The binder, a nanobody, covered a surface of a DUF370 domain-containing protein from Bacillota that was made up of helices, neighbouring strands and a short loop. All structures and binding effects reported here were predicted, and none was measured.

Target sequence: MFLHLGGDVSVSTKELIAILDMSLTARSGATGEYLKAIREDGLVKDVSGGSPKSIVITDGHVYLSAISPLTLKRRAECGGLPPEGMPEEEV

Starting nanobody sequence: QVQLVESGGGLVQPGGRLRLSCAASGFTGVVLAYQWYRQSPGTERELVAAISGGTGSTDYGDSVKGRFTISRDNAKTTVYLEMNSLKPEDTATYYCSADTLTDDYWGRGTQVTVSS

Predicted complex (target, then binder):
């Protein structure tokens, strides 16, 4: 099963570790330190077009998505498909 | 070329207020967060406030919570620190920083002195 993150990017739900709120870059020093540590290896990818709402952690990469954490979580619970009638983003 | 330029520092009496500005220019991608840090001589650099690049969510150091407010100009990449109820303990050099996908950037700092 694949979870669509925006643009042309999808990830296997088997590789999905966590879906975090982008607000954590301000509210969690540990999250900020984590992202700084892995960005030097080129493992952080912006797929939001510069307006991220979610941090999606996978086995291979960390993605910044414009789709809200709530929407991504609901899609992951529904096998990666958008729930009928749900907006693209909740925030 | 990426630049962060702080302004608005100065001398103020206890109980006063100041507004610091950080003009950000030359950034070509997502900024993960902007922060204000401060440092007094003989102390470690201390996080004062942070704002998320994507969501605009904020957080503050315990010593300034309720007195300081970080914000951004929606139309420009300018970050502000509104400082109220200033105390002598707030005396420090204040630095703006920005964390990006490639590097961290720092301003030169602006001095804030709170003196009775």
């Amino acid at each position: 099963m694949f979870l669509h993150l925006g643009g042309d990017v999808s990830v296997s739900t088997k590789e999905l570790i966590a879906i975090l709120d982008m607000s954590l870059t301000a509210r969690s020093g540990a999250t900020g330190e984590y992202l700084k540590a892995i960005r030097e290896d080129g493992l952080v990818k912006d797929v939001s077009g510069g307006s991220p709402k979610s941090i999606v952690i996978t086995d291979g990469h960390v993605y910044l998505s414009a789709i809200s954490p709530l929407t991504l979580k609901r899609r992951a619970e529904c096998g990666g498909l958008p729930p009928e009638g749900m907006p693209e983003e909740e925030v | 070329q990426v630049q962060l330029v702080e302004s608005g520092g100065g001398l103020v009496q206890p109980g006063g207020r100041l507004r610091l500005s950080c003009a950000a220019s030359g950034f070509t991608g997502v900024v993960l967060a902007y922060q204000w840090y401060r440092q007094s001589p003989g102390t470690e650099r201390e996080l004062v406030a942070a704002i998320s690049g994507g969501t605009g969510s904020t957080d503050y150091g315990d010593s300034v919570k309720g007195r300081f407010t970080i914000s951004r100009d929606n139309a420009k990449t300018t970050v502000y620190l509104e400082m109220n109820s200033l105390k002598p303990e707030d005396t420090a050099t204040y630095y703006c920083s920005a964390d990006t996908l490639t590097d961290d950037y720092w301003g030169r700092g602006t001095q804030v002195t709170v003196s009775s």

Residues were numbered sequentially along each chain, without an antibody numbering scheme. At the start, the binder's CDR1 lay against target T25, D46, G50 and P52, its CDR2 followed the helical stretch from target M22 to R27, and its CDR3 met target K36, R39 and V44. Each round was compared with the baseline, the best design up to that point.

In round 1, owing to V30P+D59G, the predicted complex weakened sharply. Binder V30 had rested against target D46, G50 and P52, and binder D59 against R27, but the variant could not be placed reliably. Proline may have constrained CDR1, or glycine may have removed support beside the arginine; the two effects were not separated.

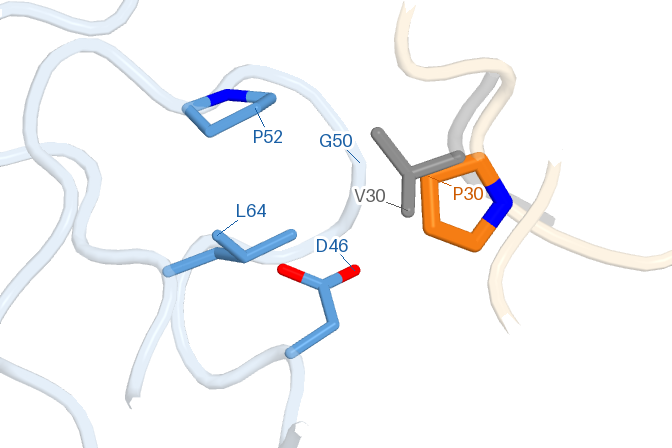
V30P laid onto the earlier design's pose near target D46, G50, P52 and L64, with the old side chain gray, the new one orange and target residues blue. The close-ups each come from a single predicted structure, whose polar contacts are dashed; the discussion ignores those that don't recur across predictions.

When the binder underwent G54T+D59N in round 2, the complex was predicted to form far less readily. Binder G54 had only grazed target M22 and P52, and no dependable arrangement emerged for the variant. Threonine added a branched side chain to CDR2, while asparagine removed the negative charge beside target R27. Either could have been responsible.

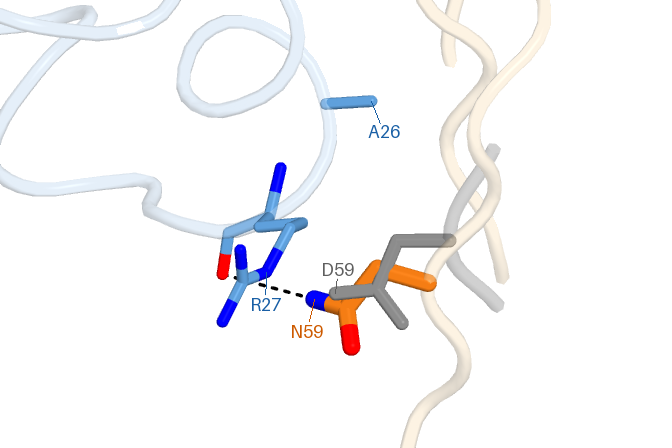
D59N beside target A26 and R27.

In round 3, the T55V+S57A substitutions enhanced predicted affinity and were carried forward. Binder T55 had contacted target M22, whereas the similarly shaped valine also reached S23 and K53. Binder A57 kept the contact with target S23. Binder S52 gave up its hydrogen bonds to target T25 and the M22 backbone and settled against S23. Removing the hydroxyls probably suited the nonpolar parts of this patch, although the round did not apportion the gain.

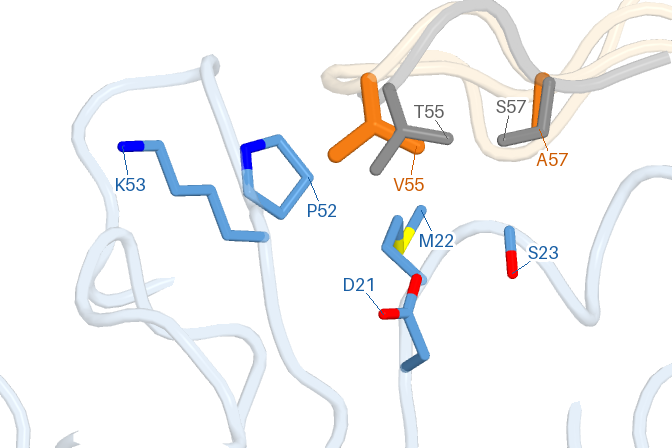
T55V+S57A among target D21, M22, S23, P52 and K53.

Variant D99E+D104L, in round 4, behaved in the model as a severely compromised binder, with no trustworthy position on the target. Binder D99 had formed a salt bridge with target K36, and D104 with both K36 and R39. Leucine could not pair with these basic residues, and the longer glutamate may have misplaced the charge that remained.

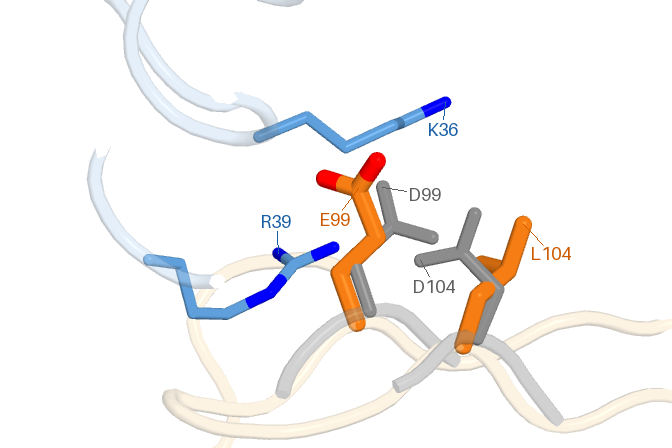
D99E+D104L beside target K36 and R39.

In round 5, owing to G53L+T100D, the modelled complex became much weaker, and its geometry was uncertain. Binder G53 had lain at the margin of contact with target M22, T25 and P52, where leucine may have lacked room. Binder T100 had bonded to target R39 through its backbone, an interaction that aspartate could in principle retain.

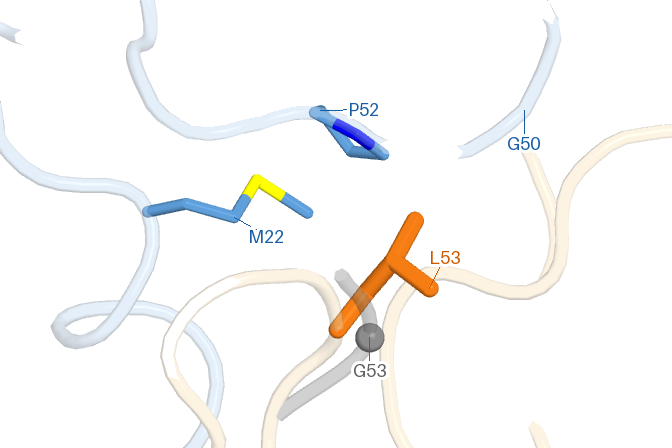
G53L laid onto the earlier design's pose near target M22, G50 and P52.

With G54V alone, in round 6, the complex was expected to form far less readily. The binder's glycine had skimmed target S51 and P52, and the valine variant found no convincing placement. So large an effect from so light a contact suggested that CDR2 needed either the small size of glycine or the backbone angles it permits.

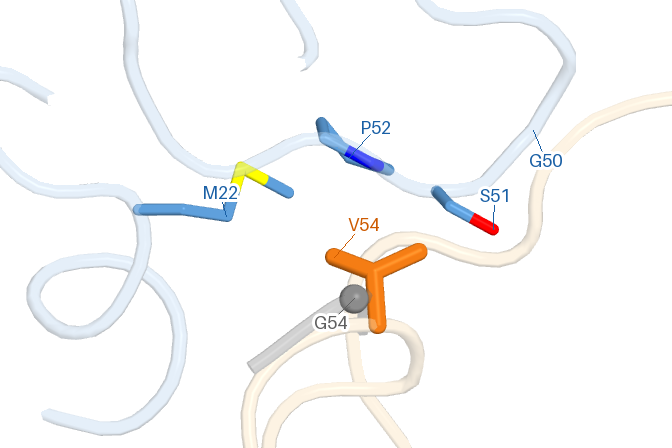
G54V laid onto the earlier design's pose near target M22, G50, S51 and P52.

In round 7, the S52T substitution greatly reduced predicted affinity. Binder S52 had sat against target S23, and the variant's binding mode was unresolved. Threonine retains the hydroxyl and adds only a methyl group, so the result pointed to a tight fit against the target helix or within CDR2 itself.

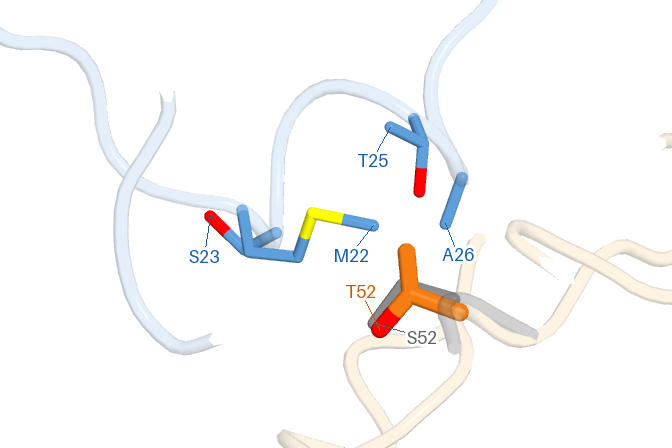
S52T laid onto the earlier design's pose near target M22, S23, T25 and A26.

Variant L32G+D99S, in round 8, was modelled as a much poorer binder and could not be positioned with confidence. Binder L32 had made a backbone hydrogen bond to target T25, which a more flexible glycine may have held less steadily. Serine at binder position 99 could not keep the salt bridge to target K36. Neither substitution was tested alone.

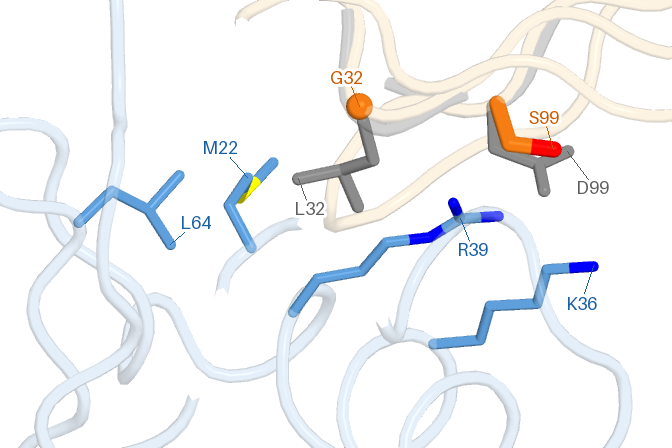
L32G+D99S laid onto the earlier design's pose near target M22, K36, R39 and L64.

In round 9, owing to T102E, the predicted complex strengthened, and the variant became the baseline. The binder's glutamate, like the threonine before it, only brushed target R39, while neighbouring binder L101 gained contact with target L64. No salt bridge appeared, and the contacts at position 102 did not explain the gain.

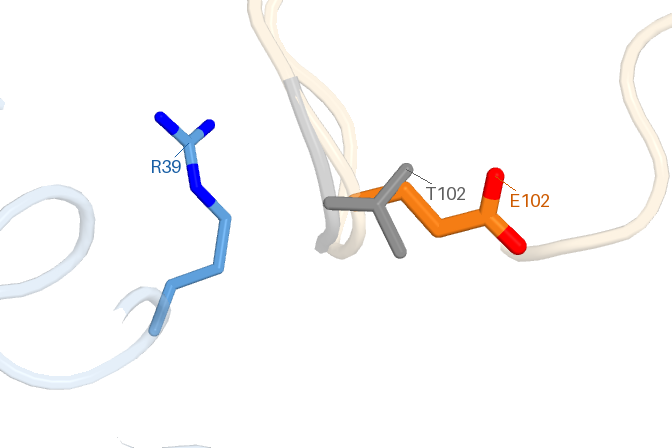
T102E near target R39.

When the binder underwent G54N+D104E in round 10, the complex was predicted to form much less readily. Binder N54 pressed against target S51 and P52 and hydrogen-bonded to the P52 backbone, and binder V30 reached target L64. However, binder E104 kept only the salt bridge to K36, losing R39 and its close fit against K36. Binder S52 and D99 also packed less well, against target S23 and K36 respectively. Losing the glycine, lengthening the acid, or both may have outweighed the new contacts.

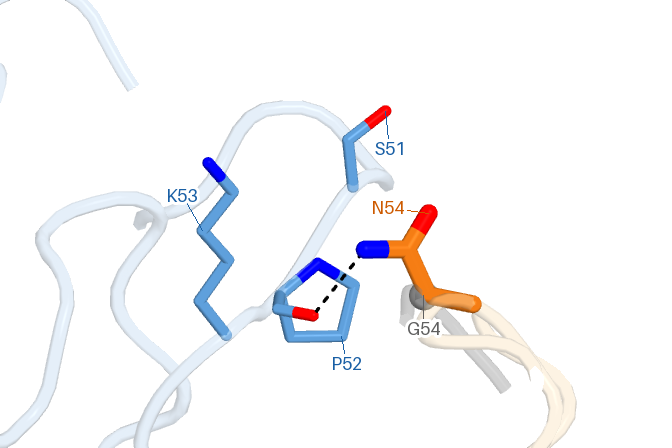
G54N beside target S51, P52 and K53.

In round 11, the V55T substitution sharply reduced computed affinity. The restored threonine touched target M22 and S23 but not K53. Binder S52 traded its S23 contact for its original hydrogen bonds, binder T58 lost a backbone hydrogen bond to target R27, and binder D99 no longer lay closely against K36. This reversal isolated the value of valine, whose nonpolar surface apparently mattered more than the recovered hydrogen bonds.

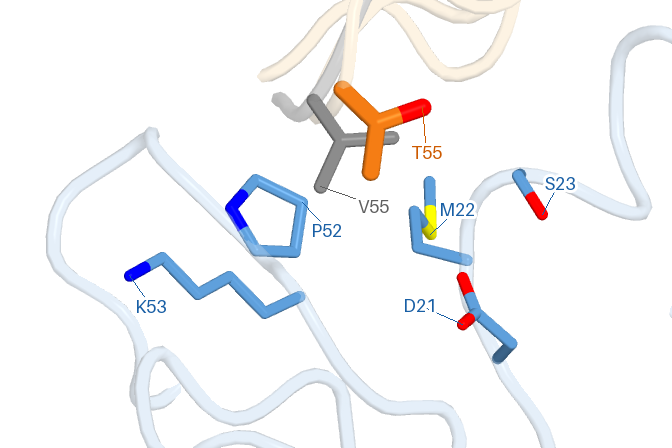
V55T among target D21, M22, S23, P52 and K53.

Variant T100D, in round 12, was predicted to bind about as well as the baseline and was not adopted. The backbone hydrogen bond to target R39 persisted, as expected of an interaction that does not use the side chain, although binder L101 lost contact with target L64. This tolerance suggested that G53L had caused the decline in round 5.

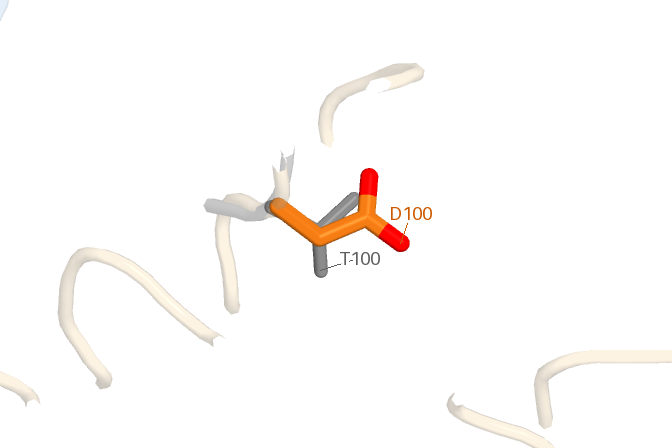
T100D, with no target residue close enough to be drawn.

In round 13, with E102S, the modelled complex stayed about as strong as before, and the baseline kept its glutamate. Serine likewise only grazed target R39, and binder L101 again left target L64. Neither the negative charge nor the L64 contact therefore seemed necessary for the gain in round 9.

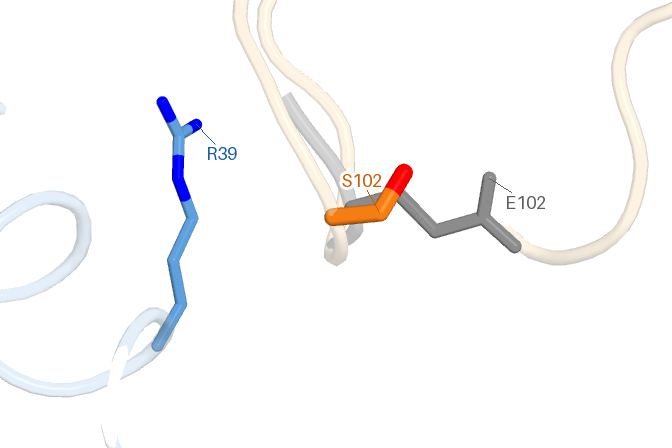
E102S near target R39.

With T100W+E102D, in round 14, the complex was expected to form far less readily. Binder W100 lost the backbone hydrogen bond to target R39, and D102 made only marginal contact with R39, E40 and G42. Binder V30 reached target L64, but binder T58, D99 and L101 loosened from target R27, K36 and V44, respectively. The bulky tryptophan may have displaced CDR3, though a contribution from the aspartate was not excluded.

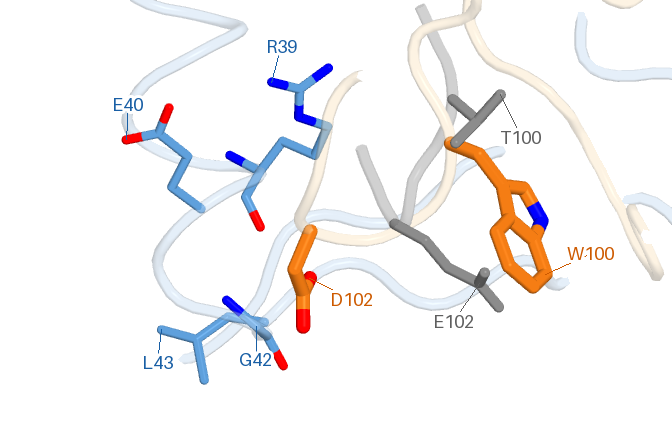
T100W+E102D near target R39, E40, G42 and L43.

In round 15, the A33H+T58V substitutions greatly lowered predicted affinity and left no reliable model of the complex. Binder A33 had fitted against target T25, where a histidine ring may have been too large. Binder T58 had bonded to target R27 through its backbone, so any effect of valine was probably indirect.

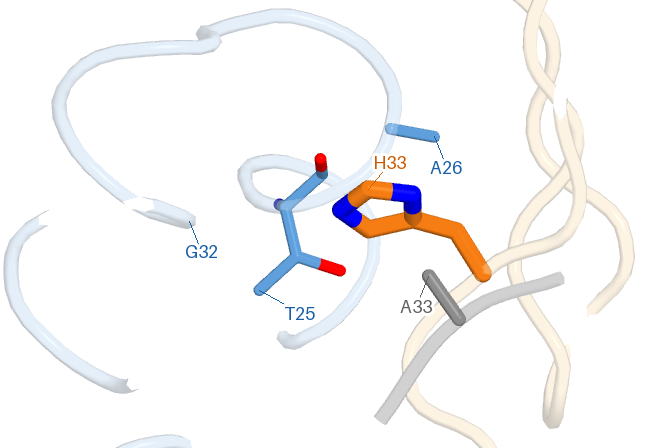
A33H beside target T25, A26 and G32.

Variant D99Y+T100D, in round 16, behaved in the model as an improved binder and became the baseline. Binder Y99 gave up the salt bridge to target K36, but lay against G32 and K36 and hydrogen-bonded to the T25 backbone. Binder L32 gained contact with target M22 and L35, D100 kept the backbone bond to R39, and L101 left L64. Because T100D alone had been neutral, the gain most likely came from tyrosine, whose ring could cover the helix surface while its hydroxyl reached the backbone.

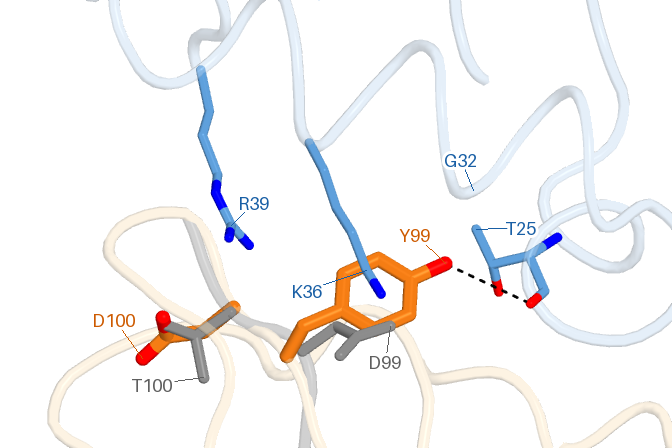
D99Y+T100D near target T25, G32, K36 and R39.

In round 17, owing to A50L+G54L, the predicted complex weakened greatly, and its arrangement was unresolved. Binder A50 had sat against target A26, where leucine may have been too bulky. Replacing binder G54, beside target S51 and P52, could also have been enough, as round 6 suggested.

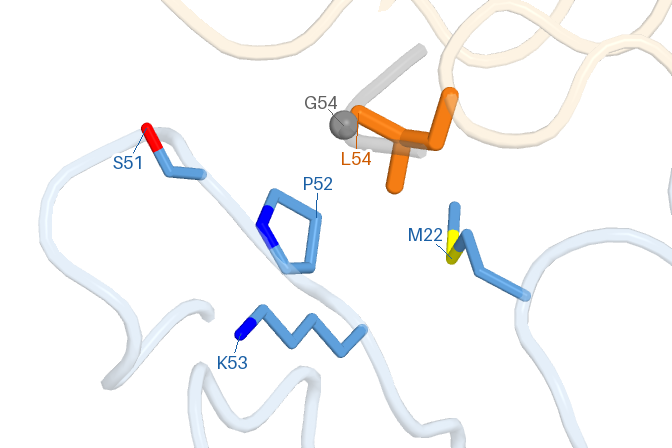
G54L near target M22, S51, P52 and K53.

The best design overall came from round 16 and carried T55V+S57A+D99Y+T100D+T102E. It was predicted to bind far better than the starting nanobody, with a confidently modelled interface.

Final nanobody sequence: QVQLVESGGGLVQPGGRLRLSCAASGFTGVVLAYQWYRQSPGTERELVAAISGGVGATDYGDSVKGRFTISRDNAKTTVYLEMNSLKPEDTATYYCSAYDLEDDYWGRGTQVTVSS

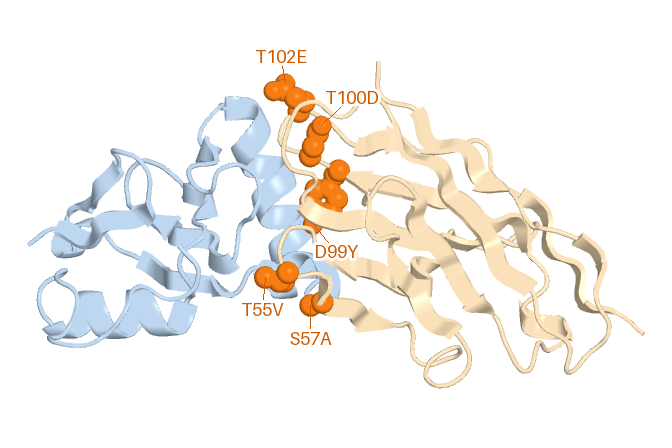
The whole final complex, with the target pale blue, the binder pale orange and the side chains that differ from the start as orange spheres.

The predictions favored a binder with compact nonpolar side chains along the target's M22 to R27 stretch: valine at binder position 55, against target M22, S23 and K53, accompanied by alanine at 57. They favored tyrosine at binder position 99, spanning target T25, G32 and K36. The best design also retained binder D104 for salt bridges to target K36 and R39, D59 against R27, and hydrophobic V30, L32 and L101 against the target's P52, M22/L35 and V44 patches. Binder positions 100 and 103 held target R39 through their backbones; threonine or aspartate served at 100, and glutamate or serine at 102.

The predictions disfavored threonine at binder positions 52 and 55, and every variant that replaced G54. Larger side chains at binder positions 33, 50 and 53, tryptophan at 100, and changes to V30, L32, D59 or D104 also accompanied large predicted losses, but only in combination with other substitutions, so the case for avoiding each was less certain.